# Side-chain preferences of a nanobody against a *Burkholderia contaminans* PAAR domain-containing protein

Target sequence: MQDIVCEGDMTDHGGVVMQGFANSDLNGRKIAGLGHLVSCPKCKGVFPIAEGSPSYDIDGVPVALHNMKTSCGASLIAGGSHGSVG

Starting nanobody (VHH) sequence: QVQLVESGGGSVQAGGSLRLSCAASGNVRALKEMGWFRQGPGKEREGVASISLRDGSTYYTDSVKGRFTISQDNAKNTIYLQMNSLKPEDTAMYFCAGLVVNAWGVLEPNIYLYWGRGTQVTVSS

The predicted pose of the binder on its target:
Amino acid sequence: MQDIVCEGDMTDHGGVVMQGFANSDLNGRKIAGLGHLVSCPKCKGVFPIAEGSPSYDIDGVPVALHNMKTSCGASLIAGGSHGSVG
Amino acid sequence: QVQLVESGGGSVQAGGSLRLSCAASGNVRALKEMGWFRQGPGKEREGVASISLRDGSTYYTDSVKGRFTISQDNAKNTIYLQMNSLKPEDTAMYFCAGLVVNAWGVLEPNIYLYWGRGTQVTVSS
Repeated sequence: MQDIVCEGDMTDHGGVVMQGFANSDLNGRKIAGLGHLVSCPKCKGVFPIAEGSPSYDIDGVPVALHNMKTSCGASLIAGGSHGSVG
Repeated sequence: QVQLVESGGGSVQAGGSLRLSCAASGNVRALKEMGWFRQGPGKEREGVASISLRDGSTYYTDSVKGRFTISQDNAKNTIYLQMNSLKPEDTAMYFCAGLVVNAWGVLEPNIYLYWGRGTQVTVSS
């Protein structure tokens, strides 16, 4: 079981997930997916989420899960332990 | 998820024209913006032009304004780059790139997840 990443969640580079699906949310925060943008102060830029769930998607775009990577190598940290796929 | 394939590159003399094409396949419905980037010898990849696939809005880097035109054919999931009045400094590998979010003309390569393999454009004097 892996927790779903949402807009506002952090990375282990101190970054923040900046975007999520417009019409899909979890506890009032937009669900994030493959290709959604993440700020990164360590890498000094904005980078897309580069991994996604093999099993769950929204409109064909895989949902992002805890510990998946951005293109700069940061690991996504799902906020709390409250949302998951399964 | 999305595959991008460029075509139309080649060699041309200064002042000439070329038209590049980029066909998208796979989960094309996820794409919201596409663009063209280029990388010259010994240079970093830089943005050239982008287009919003929903409303057709276009954006250009200053060095190509008035010479290059980005366009789309949504029925074919294809974008084009018409390059006119080509100069030797336009020589580069040209890459097609795709976004699943709107960036509204931010031509920063780091935000793009999907990339083609590139097509070479060589402009001789």

The site on this PAAR domain-containing protein is largely hydrophobic. It comprises the target's strand residues G35 to L37 and V46 to I49, together with its loop residues Q19, L34, A50, G60 to P62 and S71. Numbering is sequential along each chain and follows no antibody scheme.

The starting binder engages mainly through CDR3. Its V100 lies against target G35, V101 against target Q19, H36 and L37, N110 against target F47, I111 against target L37 and V46, and L113 against target L34, G35, P48 and A50. In CDR1, N27 hydrogen-bonds to the backbone of target G60, while framework Q1 touches target L34 and P62.

All structures are modelled, and every effect on binding is predicted from them rather than measured. Each mutant is made from, and compared with, the best design so far, called the template. Residues belong to the binder unless assigned to the target.

## 1. V106P and I111H

With V106P and I111H in CDR3, predicted affinity decreases. V106 has no steady target contact, whereas I111 rests on target L37 and V46. The mutant cannot be placed with confidence. A polar histidine may suit that aliphatic patch less well, or proline may distort the loop.

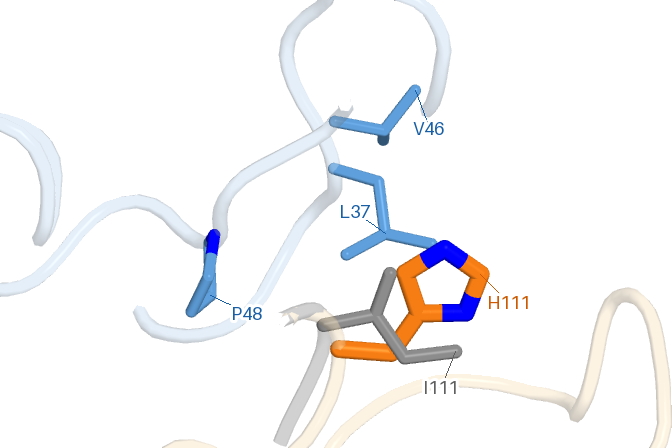
I111H beside target L37, V46 and P48, with the old side chain in gray, the new one in orange and target residues in blue. Only one of the repeated predictions is pictured each time, with dashes for its possible hydrogen bonds; a bond that most other predictions lack is treated as absent in the text.

## 2. I111G and L113I

The mutant combining I111G and L113I is predicted to bind far more weakly, and no reliable complex emerges. Glycine removes the side chain that meets target L37 and V46, while isoleucine reshapes the one lying on target L34, G35, P48 and A50. Either change could account for the loss.

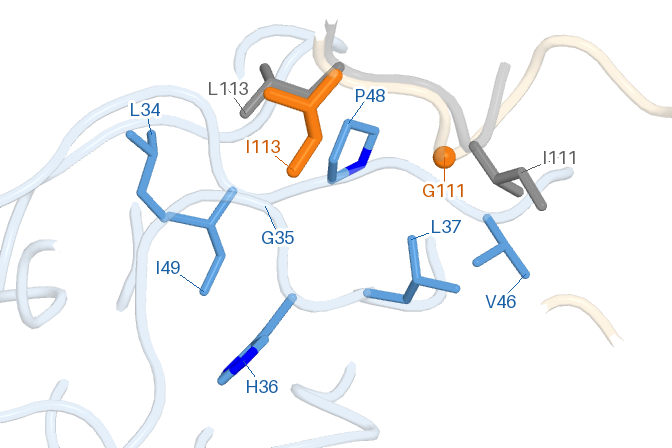
L113I and I111G laid onto the template's pose, near target L34, L37, V46 and P48.

## 3. V106S

V106S alone outperforms the starting design in silico and becomes the template. Neither valine nor serine makes steady contact with the target, so the contacts do not explain the gain. A small polar residue may simply suit this part of CDR3.

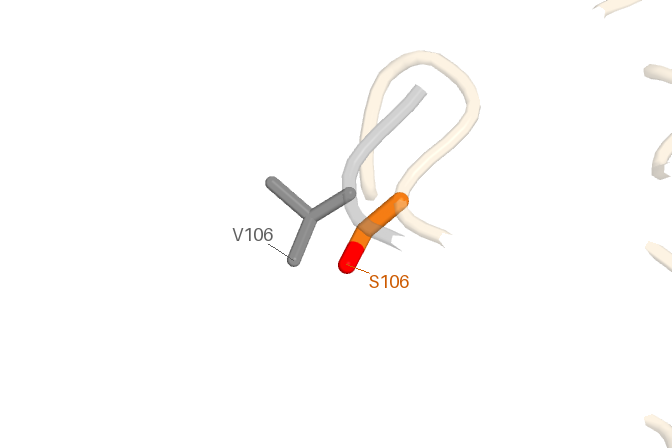
V106S, with no target residue near enough to draw.

## 4. A30L and V100L

Predicted affinity increases with A30L in CDR1 and V100L in CDR3, and both are carried forward. A30 only grazes target V61, whereas L30 packs against target G60 and V61. L100 keeps valine's contact with target G35 and also reaches target L34.

The hydrogen bond from N27 to the backbone of target G60 is lost. The added nonpolar packing plausibly outweighs it, although this mutant cannot divide the credit between the leucines.

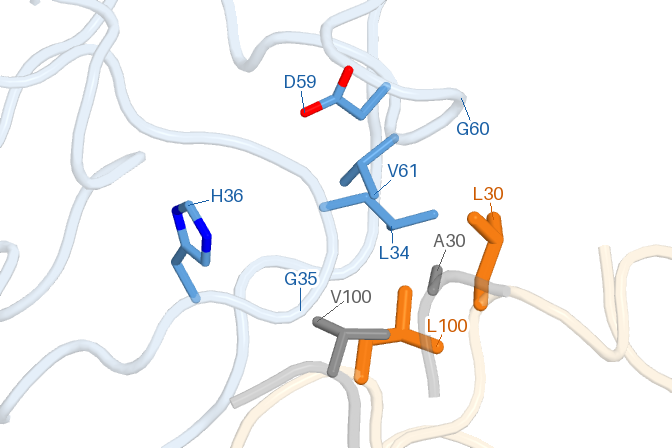
V100L and A30L with target residues including L34, G35, G60 and V61.

## 5. V101M and L113I

Together, V101M and L113I underperform the template by a wide margin in silico, leaving the pose uncertain. In the template, V101 meets target Q19, H36 and L37, and L113 meets target L34, P48 and A50. Both replacements remain hydrophobic, which suggests that length or branching matters at one or both positions.

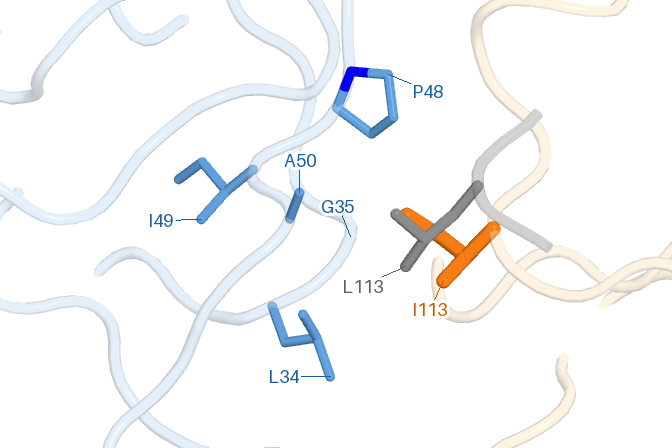
L113I among target L34, G35, P48, I49 and A50.

## 6. L30Q and V101K

L30Q with V101K sharply decreases predicted affinity. The mutant has no dependable pose, so only the old contacts offer guidance. Glutamine puts a polar amide where leucine covers target G60 and V61, and lysine brings a long, charged chain to a position beside target H36 and L37. Either group could be costly to remove from water.

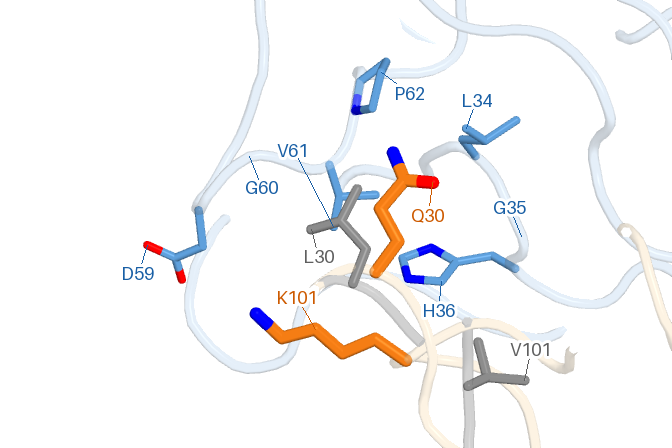
V101K and L30Q laid onto the template's pose, near target G35, H36, G60 and V61.

## 7. L100D

The single edit L100D is predicted to weaken binding greatly. Leucine lies against target L34 and G35, whereas the aspartate mutant finds no convincing placement. That surface offers no positive charge to compensate a buried carboxylate, so the result points to a need for nonpolar packing here.

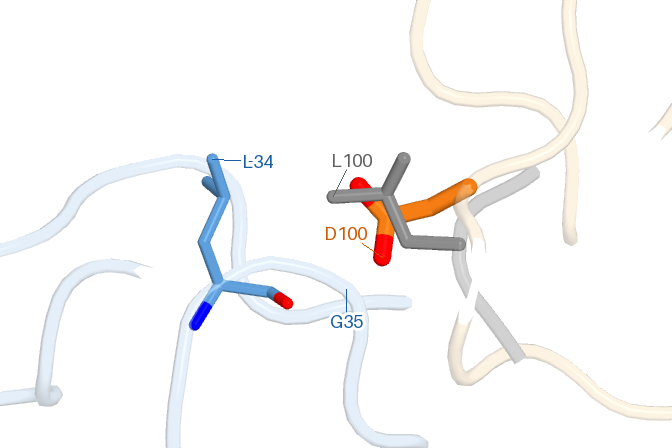
L100D next to target L34 and G35.

## 8. R29P and Y112F

With R29P in CDR1 and Y112F in CDR3, the nanobody is predicted to bind more weakly. R29 brushes target D59 and G60, while proline makes no steady contact. F112 skims target P48 just as tyrosine does. The cause could be the lost charge near target D59, a stiffer CDR1 or the missing hydroxyl.

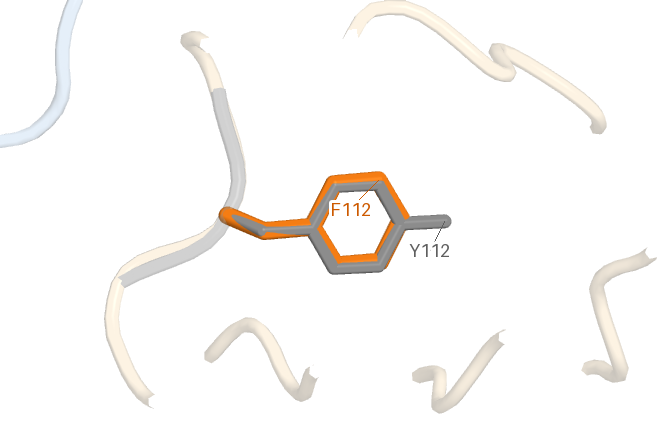
Y112F, with no target residue close enough to appear.

## 9. Y112Q

Y112Q on its own produces a large decrease in predicted affinity. Tyrosine's marginal contact with target P48 hardly explains this, yet the mutant cannot be positioned reliably. One possibility is that the aromatic ring supports the conformation of CDR3, holding its neighbours I111 and L113 against the target.

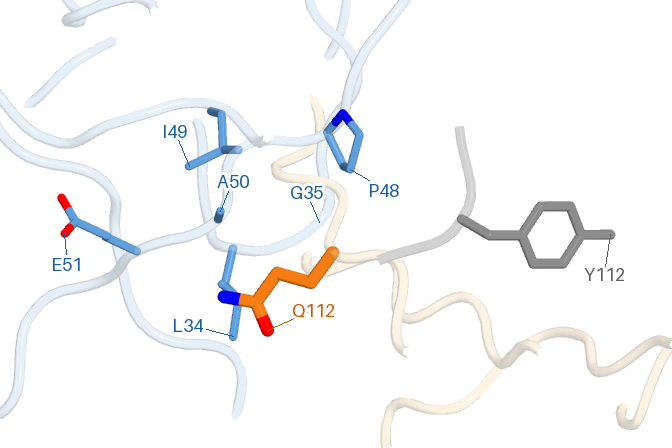
Y112Q laid onto the template's pose, with target residues including P48, I49 and A50.

## 10. L100F and N110S

The pairing of L100F and N110S strongly underperforms in silico and yields no trustworthy complex. A rigid phenyl ring may fit poorly where leucine meets target L34 and G35, and serine may be too short to preserve asparagine's contact with target F47. The two effects cannot be separated.

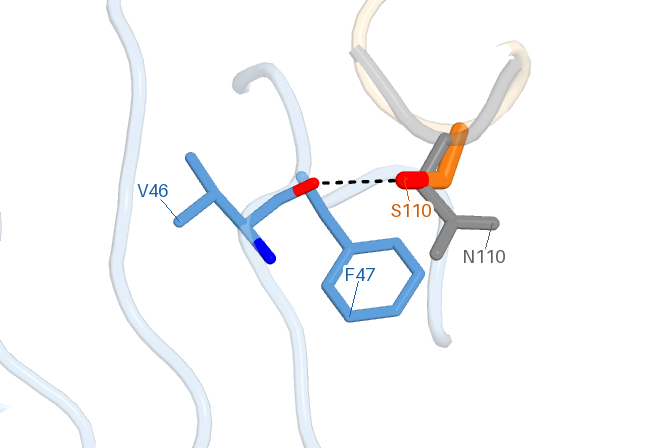
N110S beside target V46 and F47.

## 11. R29K and N110E

R29K and N110E give a mutant expected to bind much more weakly, with its pose unresolved. Lysine preserves the positive charge at a peripheral position, whereas glutamate introduces a negative one where N110 rests on target F47. The latter is the harsher chemical change, but neither edit is tested alone.

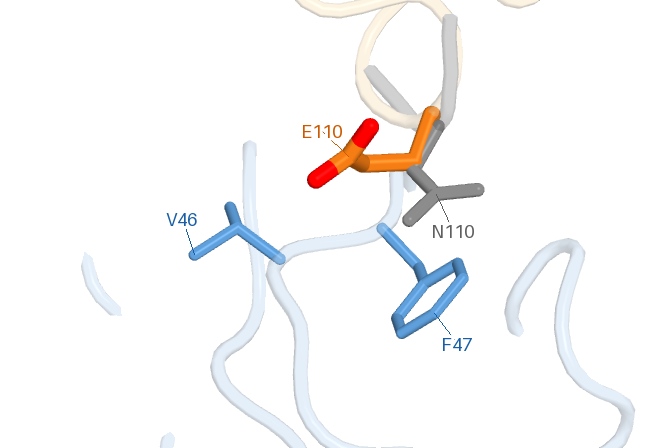
N110E beside target V46 and F47.

## 12. S52R and N102D

The mutant carrying S52R in CDR2 and N102D in CDR3 is predicted to bind more tightly, and both edits enter the template. Position 52 has no steady target contact before or after, and D102 gives up asparagine's faint touch on target Q19. Direct contacts therefore leave the gain unexplained, although an effect on loop conformation is conceivable.

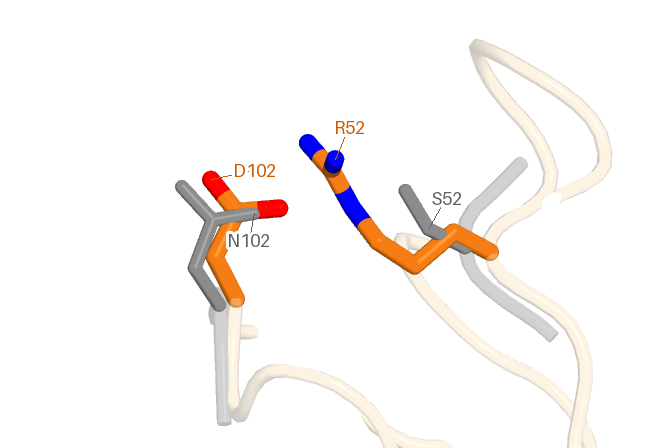
N102D and S52R, with no target residue within drawing range.

## 13. N27S and L113Y

Predicted affinity falls steeply with N27S and L113Y, and the modelled placement is unreliable. In this template N27 only grazes target G60, while L113 is seated against target L34, P48 and A50. Crowding by the larger tyrosine is a reasonable inference, though serine may contribute.

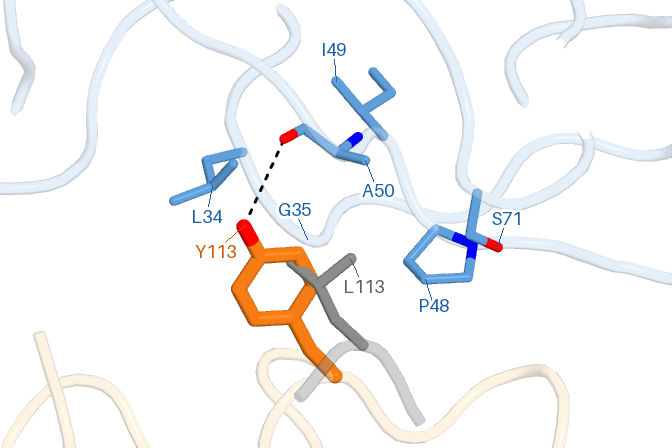
L113Y with target residues including L34, P48, A50 and S71.

## 14. W104E and I111H

W104E combined with I111H underperforms the template in silico. Neither tryptophan nor glutamate at 104 contacts the target steadily, and H111 retains isoleucine's partners, target L37 and V46. Histidine can thus occupy the site but may match it less well. Both mutants containing it lose ground, although each carries another edit.

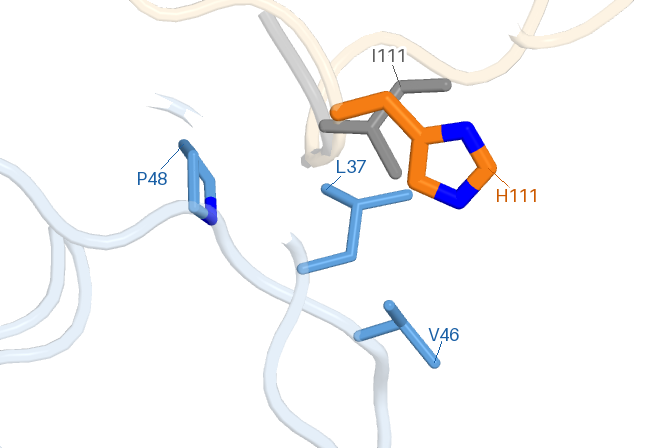
I111H against target L37, V46 and P48.

## 15. L100Y

With L100Y alone, the binder is predicted to bind far more weakly. Tyrosine keeps the contact with target L34 but loses target G35, and L113 no longer packs against target P48. The bulky ring appears to shift CDR3, showing how a poor fit at one position can disturb another.

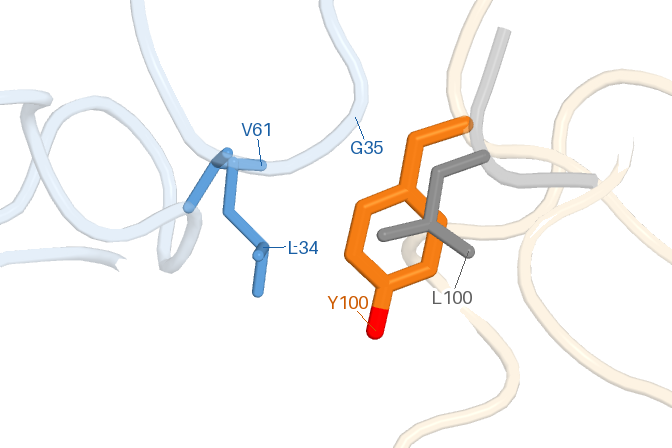
L100Y near target L34, G35 and V61.

## 16. L113I and Y114M

L113I with Y114M markedly decreases predicted affinity, and no credible pose remains. In the template, Y114 only brushes target L34, whereas L113 packs against target L34, P48 and A50. Every mutant containing L113I has fared badly. This implicates branching next to the backbone, although the edit is never isolated.

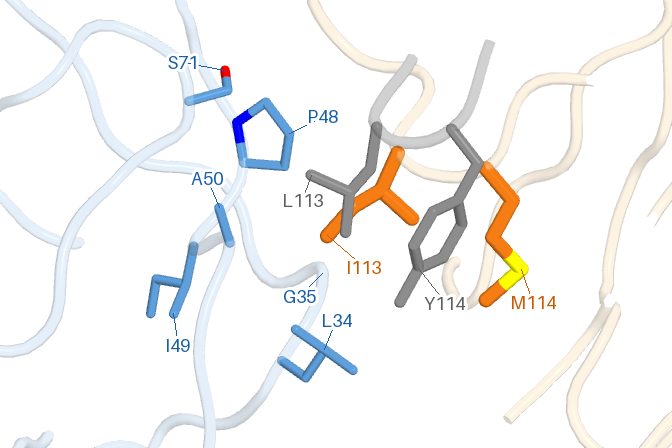
L113I and Y114M with target residues including L34, P48 and A50.

## 17. L30A

L30A, which restores the starting residue, is predicted to weaken binding. Leucine's packing against target V61 dwindles to a light touch, while N27 regains its hydrogen bond to the backbone of target G60. The reversion isolates the value of L30 and suggests that its hydrophobic contact is worth more than that bond.

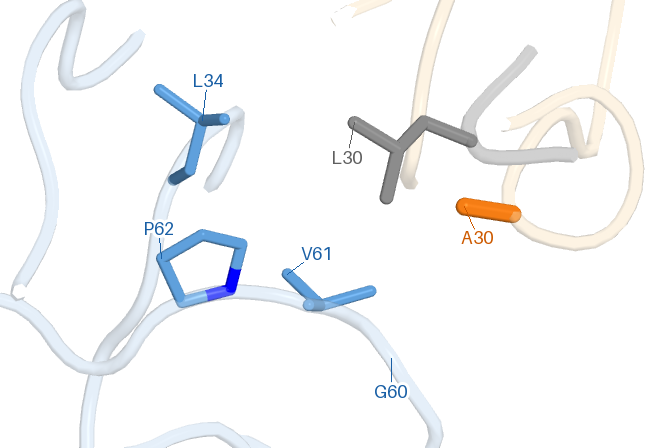
L30A near target L34, G60, V61 and P62.

## 18. E33I

E33I in CDR1 increases predicted affinity and is kept in the template. Neither residue touches the target steadily, so the contacts supply no explanation. Exchanging a carboxylate for a nonpolar side chain might improve packing within the nanobody or alter its electrostatics favourably.

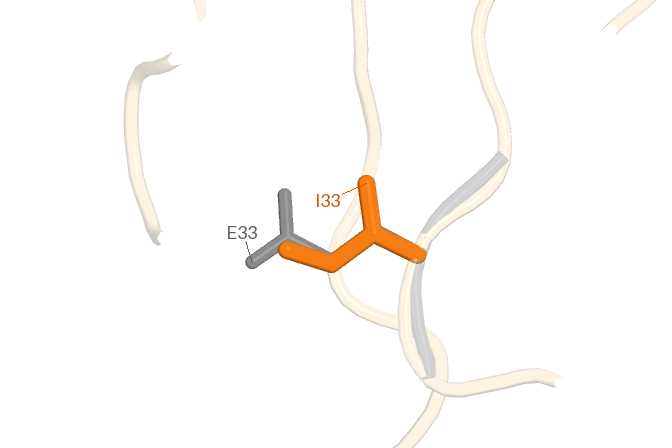
E33I, with no target residue near enough to show.

## 19. L113T

The L113T mutant underperforms heavily in silico. Threonine still meets target P48 but loses leucine's contacts with target L34 and A50. Shorter, more polar and branched next to the backbone, it seems unable to span this patch. This single edit supports the importance of L113 that the paired edits suggest.

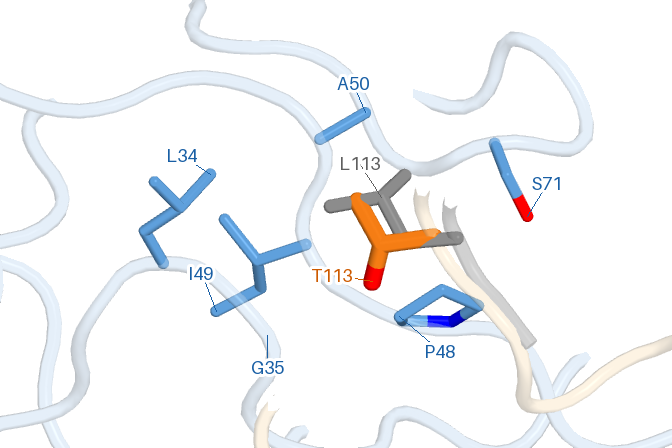
L113T with target residues including L34, P48 and A50.

## The final design and what the target favours

The best design is mutant 18, which carries A30L, E33I, S52R, V100L, N102D and V106S. It is predicted to bind far more tightly than the starting nanobody, and its interface is modelled with confidence.

Final sequence: QVQLVESGGGSVQAGGSLRLSCAASGNVRLLKIMGWFRQGPGKEREGVASIRLRDGSTYYTDSVKGRFTISQDNAKNTIYLQMNSLKPEDTAMYFCAGLLVDAWGSLEPNIYLYWGRGTQVTVSS

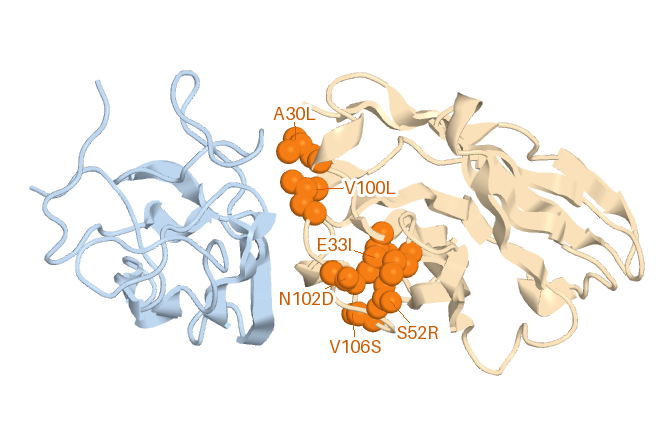
The final complex, with the target in pale blue, the binder in pale orange and side chains that differ from the start as orange spheres.

The predictions favour an interface carried by aliphatic side chains of well-matched size. Single edits support leucine at 30 against target V61, at 100 against target L34 and G35, and at 113 against target L34, P48 and A50. Paired edits argue less directly for keeping V101 on target H36 and L37, the neutral N110 on target F47, and I111 on target L37 and V46. Tyrosine is favoured at 112 despite its slight contact.

Away from the contacts, the predictions favour serine at 106, isoleucine at 33, and R52 together with D102, for reasons that remain uncertain. Within the interface, they disfavour aspartate or an aromatic ring at 100, shortening of L30, and every tested replacement of L113. Charged or more polar substitutes at the hydrophobic contacts appear best avoided, and even a nonpolar substitute seems to need the right length and branching.